# Side-chain swaps in a nanobody against a DUF5018 domain

The site on this DUF5018 domain-containing protein from Bacteroidota posed a mixed chemical problem. Its strands and loops placed aliphatic side chains beside polar groups and charges of both signs. A binder had to cover the greasy parts while finding partners for any polar atoms it cut off from water.

Target sequence: MYAYPSSDSNKTDITAFSLLNEKGENVVIESKIDSETGTITVKATPGTSLNRLVPRAAVSEGVVIEPIMGTYTDFSSPVSYTLIAGNRTTKQTWTISVSF

Starting nanobody (VHH): EVQLVESGGGLVQAGGSLRLSCAASGFTVSTDQMYWYRQAPGKEREWVAAIFKGGKIYYADSVKGRFTISRDNSKNTVYLQMNSLKPEDTAVYYCNVQIEGPNGPIKEYWGQGTQVTVSS

Predicted structure:
């Protein structure tokens, strides 16, 4: 088990994103990730209940995410996370919107 | 080591067909979601098709009815059959997988791509 040490990095990117349903299945058909605006637009499998999904992401090395990502989360409206870069001073708010 | 290798691209006249292959190693294609993307010069990479581990299949509107994604588990290979090709289908085609660890973040893998050129 390793901690996320601080570094000189100012990167706050999300490079991949998934959403798991209660069966552990990834429901993402397509995600459009825009690091300039800090937005992810997700197209989910039709019929998915959006109110209880587990988000997972690939992020820049050394990033800390607040609040903690990976718990059951309601995506029926946009959800925001703050990514804190390795330098611990550069921050970017990311907003995830999910539709069908 | 996870590796994806695309093949089957080439030059084809409009209205023609090509079948792309994505040979996978280091994981089993039937246990993960597999995607096809494409990128034309000067454009953003765009999603084309997905095959989910349960066998559900989804297509971008621009290719529906013309392209077919499939999987051959015995060869650990995903295919993209492209019919009725148009010049706007000209792009480098990539296959992609996101592999999730039991407690870890996702890892994303891309192939090197295969060029498809559709002449009018």
């Amino acid at each position: 088990m390793y901690a996320y040490p601080s570094s000189d990095s100012n990167k706050t990117d999300i490079t991949a994103f998934s959403l798991l349903n209660e069966k552990g299945e990834n429901v993402v058909i397509e995600s459009k990730i825009d690091s300039e605006t800090g937005t992810i637009t997700v197209k989910a499998t039709p019929g998915t209940s959006l109110n209880r999904l587990v988000p997972r992401a690939a992020v820049s090395e050394g990033v800390v995410i607040e609040p903690i990502m990976g718990t059951y989360t309601d995506f029926s409206s946009p959800v925001s996370y703050t990514l804190i870069a390795g330098n611990r001073t550069t921050k970017q708010t990311w907003t995830i919107s999910v539709s069908f | 080591e996870v590796q994806l290798v695309e093949s089957g691209g080439g030059l084809v006249q409009a209205g023609g067909s090509l079948r792309l292959s994505c040979a996978a190693s280091g994981f089993t294609v039937s246990t993960d979601q597999m995607y096809w993307y494409r990128q034309a010069p000067g454009k953003e990479r765009e999603w084309v098709a997905a095959i989910f581990k349960g066998g559900k299949i989804y297509y971008a509107d621009s290719v529906k009815g013309r392209f077919t994604i499939s999987r051959d588990n015995s060869k650990n290979t995903v295919y993209l059959q492209m019919n009725s090709l148009k010049p706007e289908d000209t792009a480098v085609y990539y296959c992609n997988v996101q592999i999730e660890g039991p407690n870890g973040p996702i890892k994303e893998y891309w192939g090197q791509g295969t060029q498809v050129t559709v002449s009018s």

Every structure and binding effect described here was computed, and none was measured. Residues are numbered sequentially along each chain, without an antibody numbering scheme. Each design was made from, and compared with, the baseline, meaning the best design up to that point. All swaps were in the binder.

## Design 1: F52→L

Swapping F52→L in CDR2 was predicted to destabilize the complex. The phenylalanine had rested against the target's V27, I29 and T45, and the leucine variant could not be placed reliably on the target. Leucine is also hydrophobic, so the loss may have reflected its smaller size or the absence of a flat ring. The starting design remained the baseline.

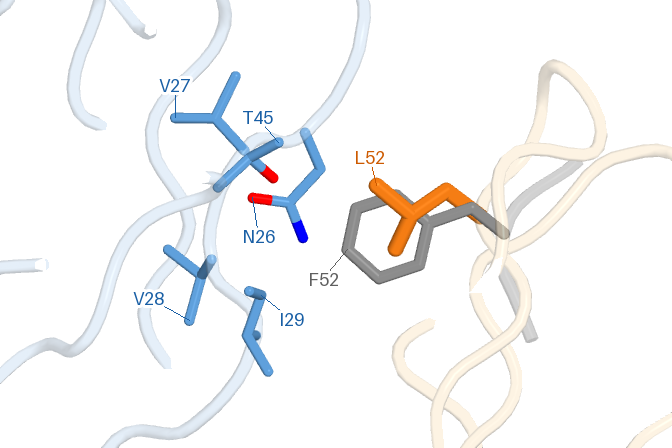
F52→L near the target's V27, I29 and T45, with the old side chain in gray, the new one in orange and target residues in blue. Only one of the repeated predictions is pictured each time, with dashes for its possible hydrogen bonds; only those that persist from model to model count as bonds in the text.

## Design 2: T31→S

Predicted stability was essentially unchanged by T31→S in CDR1. Neither side chain made a lasting contact with the target, which probably made the methyl group dispensable. The salt bridge from binder E100 to target R56 disappeared from this model, for no reason evident in the local contacts. The swap was not kept.

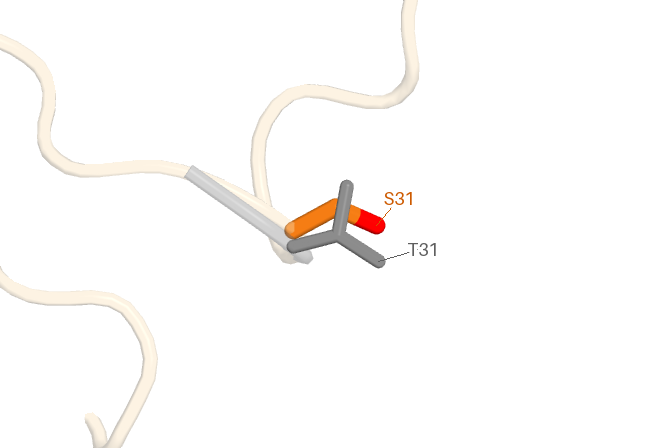
T31→S, with no target residue close enough to be drawn.

## Design 3: Q33→Y and F52→L

Together, Q33→Y in CDR1 and F52→L were predicted to destabilize the complex. In the baseline, the glutamine lay against target N26 and the phenylalanine against target V27, I29 and T45. The variant had no dependable binding geometry. Since the leucine was already unfavorable alone, the result showed only that tyrosine did not rescue it. Both swaps were dropped.

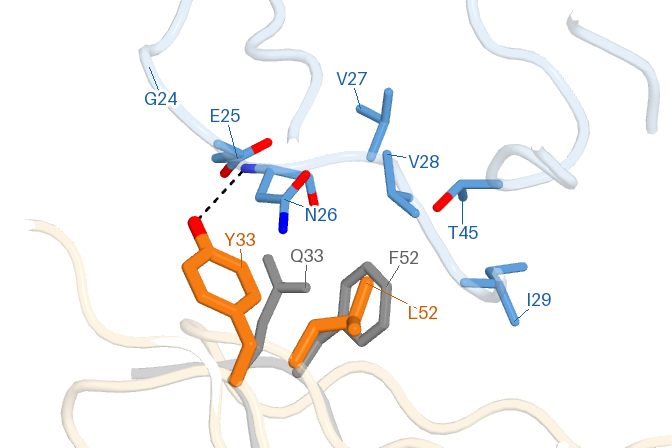
Q33→Y and F52→L beside the target's G24 to I29 and T45.

## Design 4: Y35→M

The model predicted a less stable complex for Y35→M in CDR1. The tyrosine had formed a hydrogen bond with the backbone of target V28, and without it the binder's placement became uncertain. Methionine offers flexible hydrophobic bulk but no hydroxyl, so it probably left that backbone group without a partner. Y35 stayed.

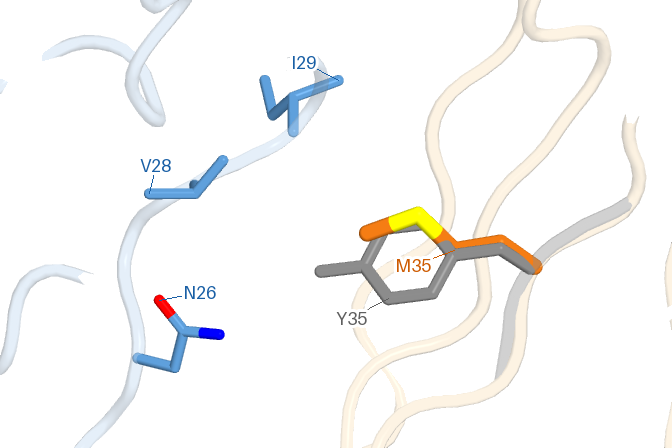
Y35→M, laid onto the earlier design's pose, near the target's N26, V28 and I29.

## Design 5: Q98→N

Shortening a CDR3 side chain with Q98→N was predicted to stabilize the complex. The glutamine had only grazed the target's A16, F17, S18 and N26, and the asparagine grazed just A16.

The gains appeared elsewhere. Binder Q33 formed a hydrogen bond to the backbone of target V28, while binder E108 settled against target T15 and hydrogen-bonded to it. The shorter amide may have given its neighbors room to seat themselves. This design became the baseline.

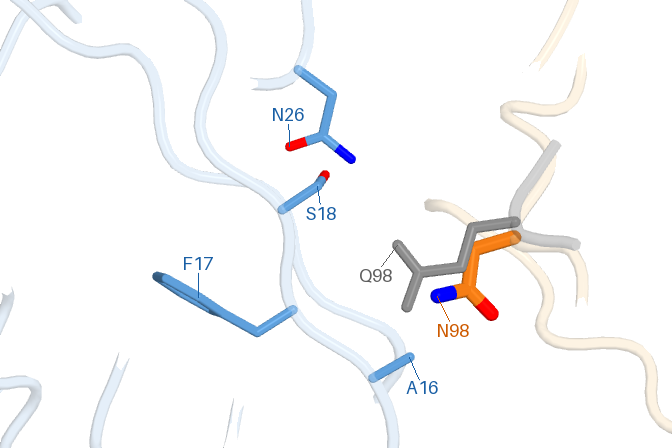
Q98→N near the target's A16, F17, S18 and N26.

## Design 6: E100→Y

With E100→Y in CDR3, the complex was predicted to lose stability. The glutamate had lain against target R56 and formed a salt bridge with it, whereas the tyrosine merely brushed target S18 and N26. A neutral ring apparently offered too little in exchange for a carboxylate matched to the arginine. The baseline kept E100.

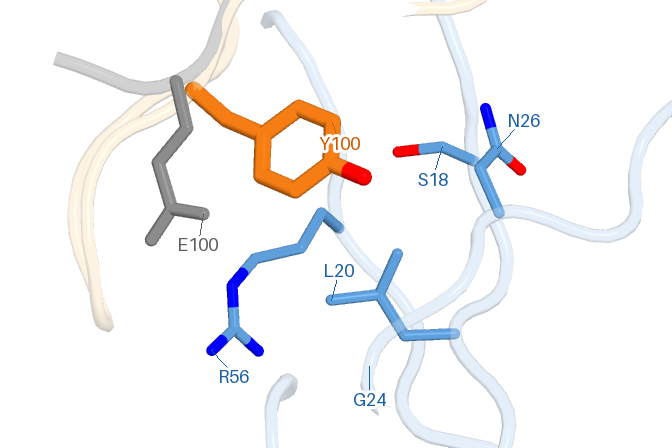
E100→Y among the target's S18, L20, G24, N26 and R56.

## Design 7: F52→N and E108→I

A large predicted destabilization followed F52→N combined with E108→I in CDR3. The phenylalanine had covered target I29 and T45, while the glutamate had touched target T15 and A16 and hydrogen-bonded to T15. No trustworthy pose emerged. A small polar amide seemed a poor cover for isoleucine, but the effects of the swaps could not be separated. Neither was retained.

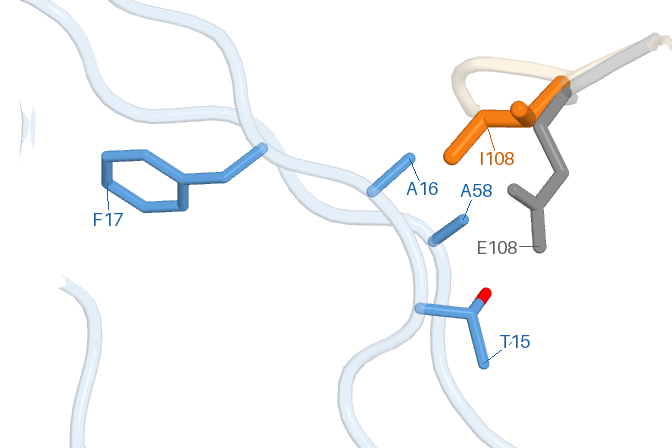
E108→I, laid onto the earlier design's pose, near the target's T15, A16, F17 and A58.

## Design 8: I106→P

I106→P in CDR3 was predicted to destabilize the complex severely. The isoleucine had sat against the target's A16, F17, A57 and A58, and the proline variant found no well-defined position. Proline restricts the backbone and removes its NH, either of which could have kept the loop from lying along these strands. The baseline was unchanged.

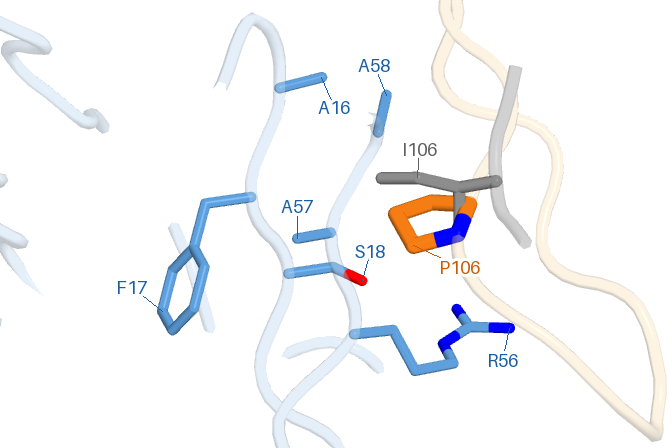
I106→P, laid onto the earlier design's pose, beside the target's A16 to S18 and R56 to A58.

## Design 9: Y35→E and Y58→F

Pairing Y35→E with Y58→F in CDR2 sharply lowered the predicted stability. Binder Y35 had bonded to the backbone of target V28 and touched I29, while binder Y58 had leaned on target I29 and T45. The variant could not be positioned with confidence. A charge beside the hydrophobic I29 was a plausible cause, leaving the value of the Y58 hydroxyl unresolved. Both tyrosines stayed.

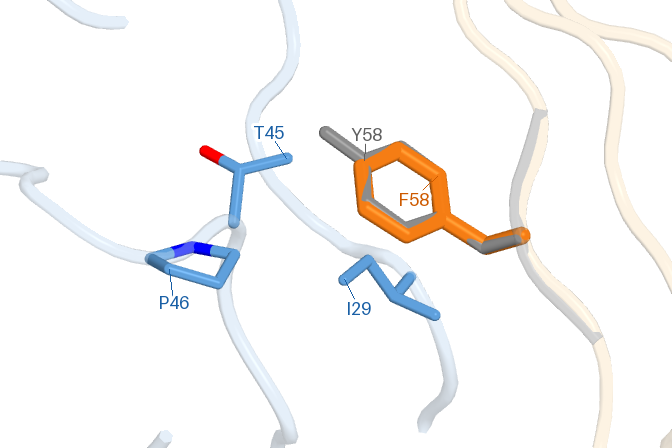
Y58→F, laid onto the earlier design's pose, near the target's I29, T45 and P46.

## Design 10: F52→Y and Y58→L

The CDR2 swaps F52→Y and Y58→L were predicted to leave the complex much less stable. Both original rings had contacted target I29 and T45, and the altered pair gave no reliable arrangement. The added hydroxyl might have crowded the patch, or leucine might have covered it poorly. The design could not distinguish these explanations and was set aside.

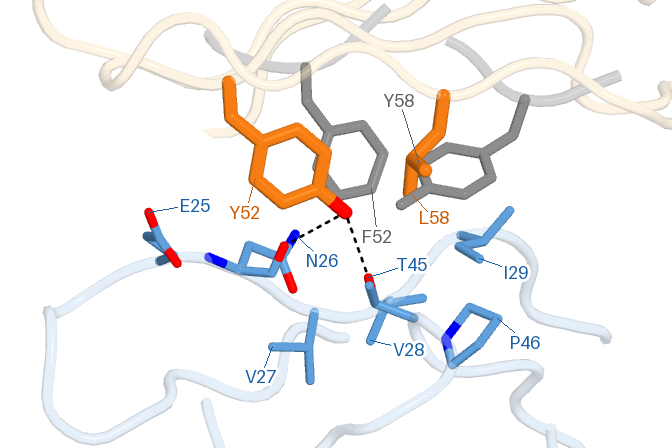
F52→Y and Y58→L beside the target's E25 to I29, T45 and P46.

## Design 11: A50→M and E100→R

Combining A50→M in CDR2 with E100→R was predicted to destabilize the complex greatly. The alanine had lightly touched target I29, and the glutamate had paired with target R56. The resulting pose was too uncertain to interpret. Arginine would bring like charges together, and methionine might not fit the space left by alanine, so either could have contributed. Neither was carried forward.

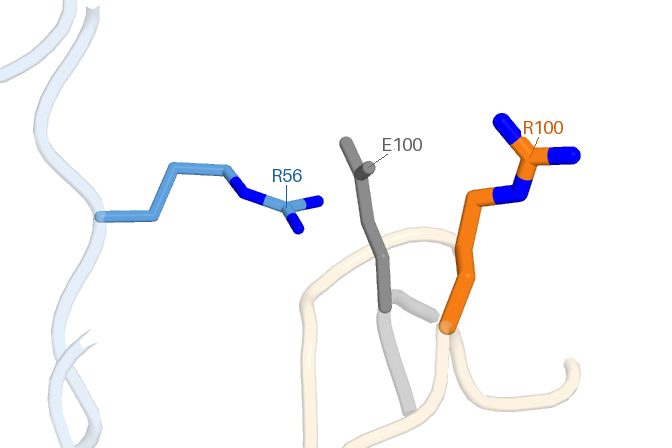
E100→R, laid onto the earlier design's pose, near the target's R56.

## Design 12: N98→T and P105→Y

In CDR3, N98→T with P105→Y made little difference to predicted stability. The threonine lost the asparagine's faint contact with target A16. The tyrosine skimmed target Y4, A57, V59 and V63, where proline had skimmed only A57.

Binder Q33 gained a hydrogen bond to the backbone of target N26, but binder E108 lost its hold on target T15. These changes may have offset each other, and the baseline stood.

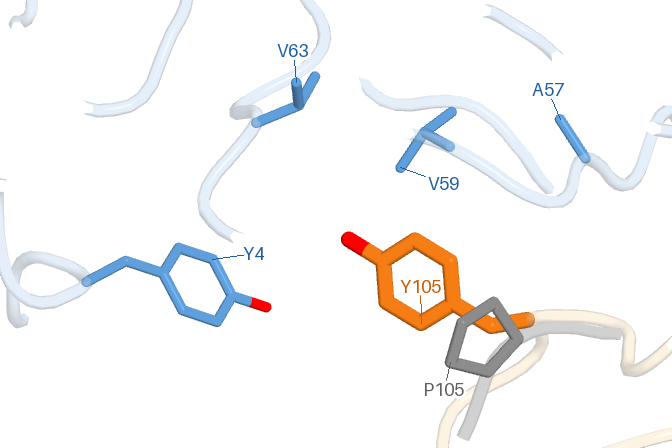
P105→Y near the target's Y4, A57, V59 and V63.

## Design 13: Q33→N

The swap Q33→N was predicted to stabilize the complex substantially. The glutamine had rested against target N26 and hydrogen-bonded to the backbone of V28. The asparagine bonded to the backbone of target N26 instead, and binder F52 gained contact with target V28.

The shorter, less flexible side chain may have reached a backbone partner while letting the neighboring ring fit more closely. N33 joined N98 in the new baseline.

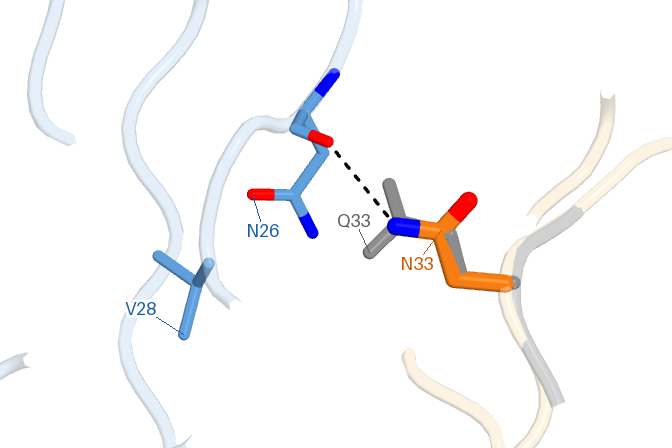
Q33→N beside the target's N26 and V28.

## Design 14: Y35→F

Removing a hydroxyl with Y35→F caused a steep fall in predicted stability. The tyrosine had touched target I29 and hydrogen-bonded to the backbone of V28. Phenylalanine preserved the ring, yet the binder no longer had a credible pose. Together with the methionine result, this suggested that hydrophobic bulk could not replace the hydrogen bond. Y35 was retained.

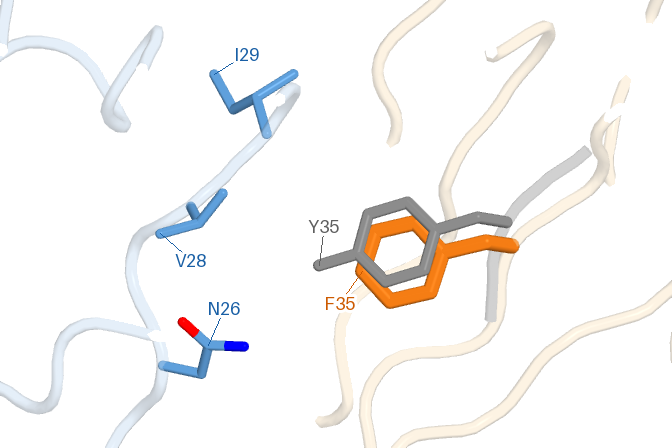
Y35→F near the target's N26, V28 and I29.

## Design 15: P102→S and I106→T

The CDR3 swaps P102→S and I106→T were together predicted to stabilize the complex. Binder P102 had only grazed target R56, whereas S102 hydrogen-bonded to it through its backbone. A similar bond from binder G104 was lost.

Binder I106 had contacted target A16, F17 and R56 to A58. T106 stayed against R56 and A57, hydrogen-bonded to S18 and formed a backbone-to-backbone bond with A57. Threonine keeps isoleucine's branching while adding a hydroxyl, which seemed to suit this partly polar surface. Neither swap could be credited alone, and both entered the baseline.

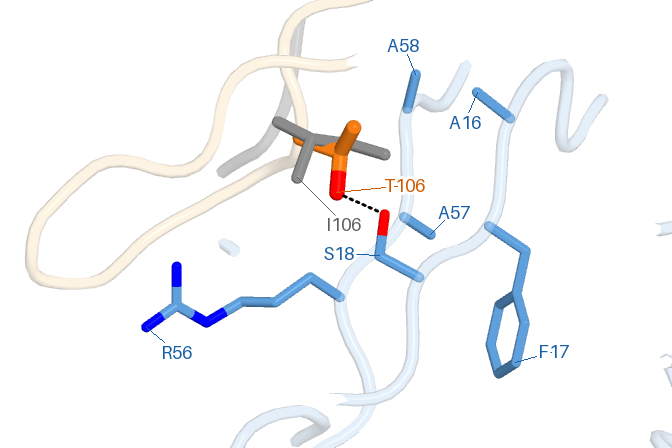
I106→T beside the target's A16 to S18 and R56 to A58.

## Design 16: N33→A and Y58→A

Predicted stability dropped heavily with N33→A and Y58→A. The asparagine had bonded to the backbone of target N26, and the tyrosine had covered target I29 and T45. Methyl groups were unlikely to fill either role, and the variant's position was unresolved. The share of each swap remained unknown, and both were discarded.

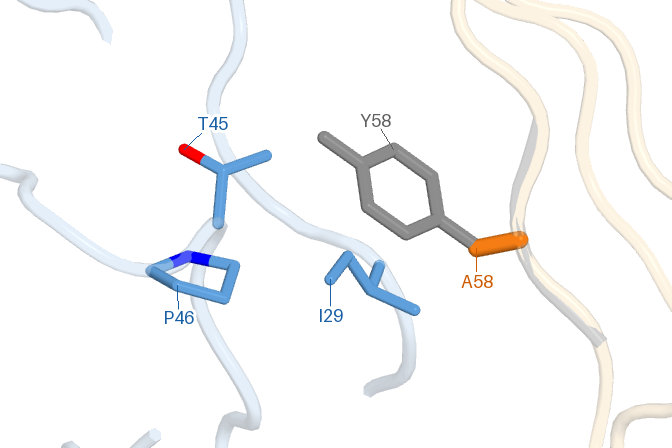
Y58→A, laid onto the earlier design's pose, near the target's I29, T45 and P46.

## Design 17: E108→P

A more stable complex was predicted for E108→P. The glutamate had touched target T15 and A16 and hydrogen-bonded to T15. Proline gave up T15 and nestled against target A16 and A58. Binder G104 regained its backbone bond to target R56, and binder T106 came into contact with target A16.

The compact ring probably suited the alanines and may have stiffened CDR3 in a useful shape. This design became the baseline.

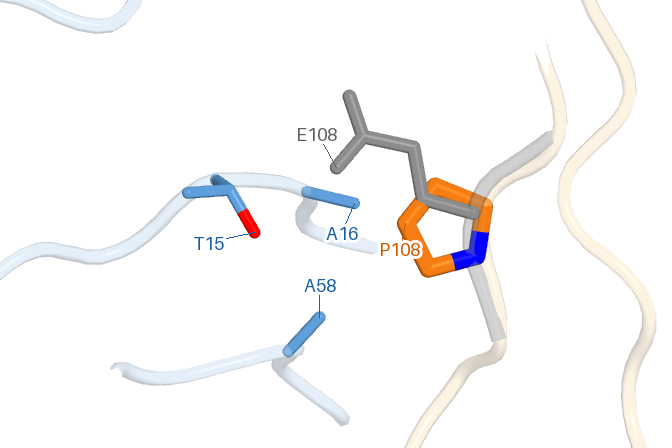
E108→P near the target's T15, A16 and A58.

## Design 18: Y58→I

On its own, Y58→I was predicted to destabilize the complex strongly. The tyrosine had lain across target I29 and T45, and the isoleucine variant could not be seated with any certainty. A branched aliphatic side chain probably lacked the ring's reach and flat face, although the lost hydroxyl could also have mattered. Y58 remained.

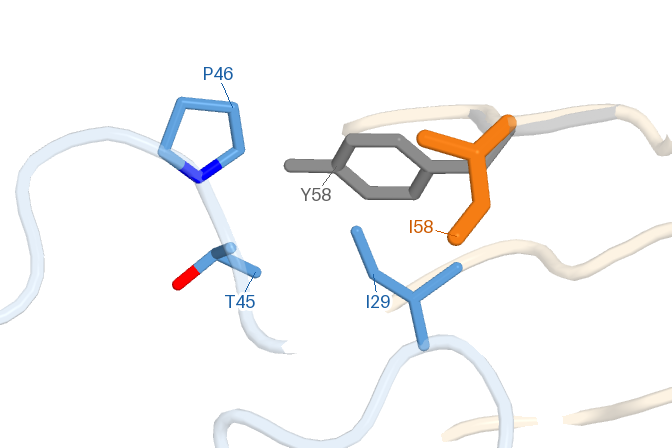
Y58→I, laid onto the earlier design's pose, near the target's I29, T45 and P46.

## Design 19: S102→R

S102→R left the predicted stability about where it was. Both residues hydrogen-bonded to target R56 through their own backbone, which plausibly explained why even a long, positive side chain was tolerated. The baseline kept serine.

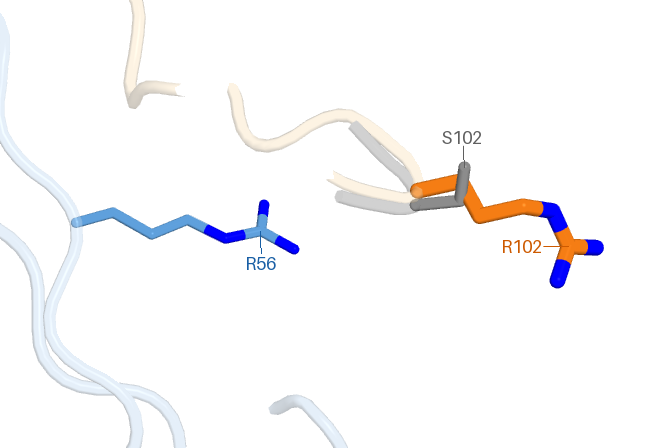
S102→R near the target's R56.

## The best design and what the target favored

Design 17 was the best overall, carrying Q33→N, Q98→N, P102→S, I106→T and E108→P. It had a confidently modelled interface and was predicted to form a far more stable complex than the starting nanobody.

Its sequence: EVQLVESGGGLVQAGGSLRLSCAASGFTVSTDNMYWYRQAPGKEREWVAAIFKGGKIYYADSVKGRFTISRDNSKNTVYLQMNSLKPEDTAVYYCNVNIEGSNGPTKPYWGQGTQVTVSS

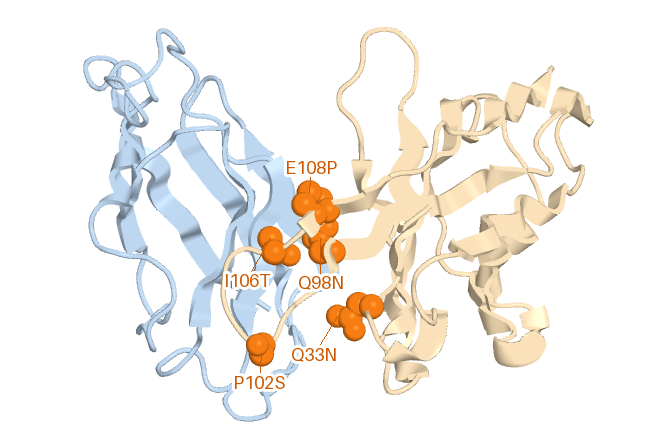
The whole final complex, with the target in pale blue, the binder in pale orange and the side chains that differ from the start as orange spheres.

Around the target's I29, the predictions favored aromatic cover and hydrogen bonds to the backbone. Binder F52 and Y58 shared target I29 and T45, while framework W47, which was never varied, met target I29 and E30. Binder position 35 favored tyrosine, with its hydroxyl available to the V28 backbone, and position 33 favored asparagine over glutamine, reaching the N26 backbone.

Around the target's R56, the predictions favored an acidic side chain and a close-fitting CDR3. Binder E100 supplied the salt bridge and also met target S18 and L20, while the backbones of binder G101, S102 and G104 bonded to R56. Binder T106, introduced together with S102, reached target S18 and A57, and P108 covered target A16 and A58. Asparagine was preferred to glutamine at binder position 98, and positions 31 and 102 tolerated the alternatives tried singly.

The predictions argued against aliphatic replacements for binder F52 or Y58, loss of the Y35 hydroxyl, and giving up the acid at position 100. Proline depended on its location, being favored at binder position 108 and strongly disfavored at 106.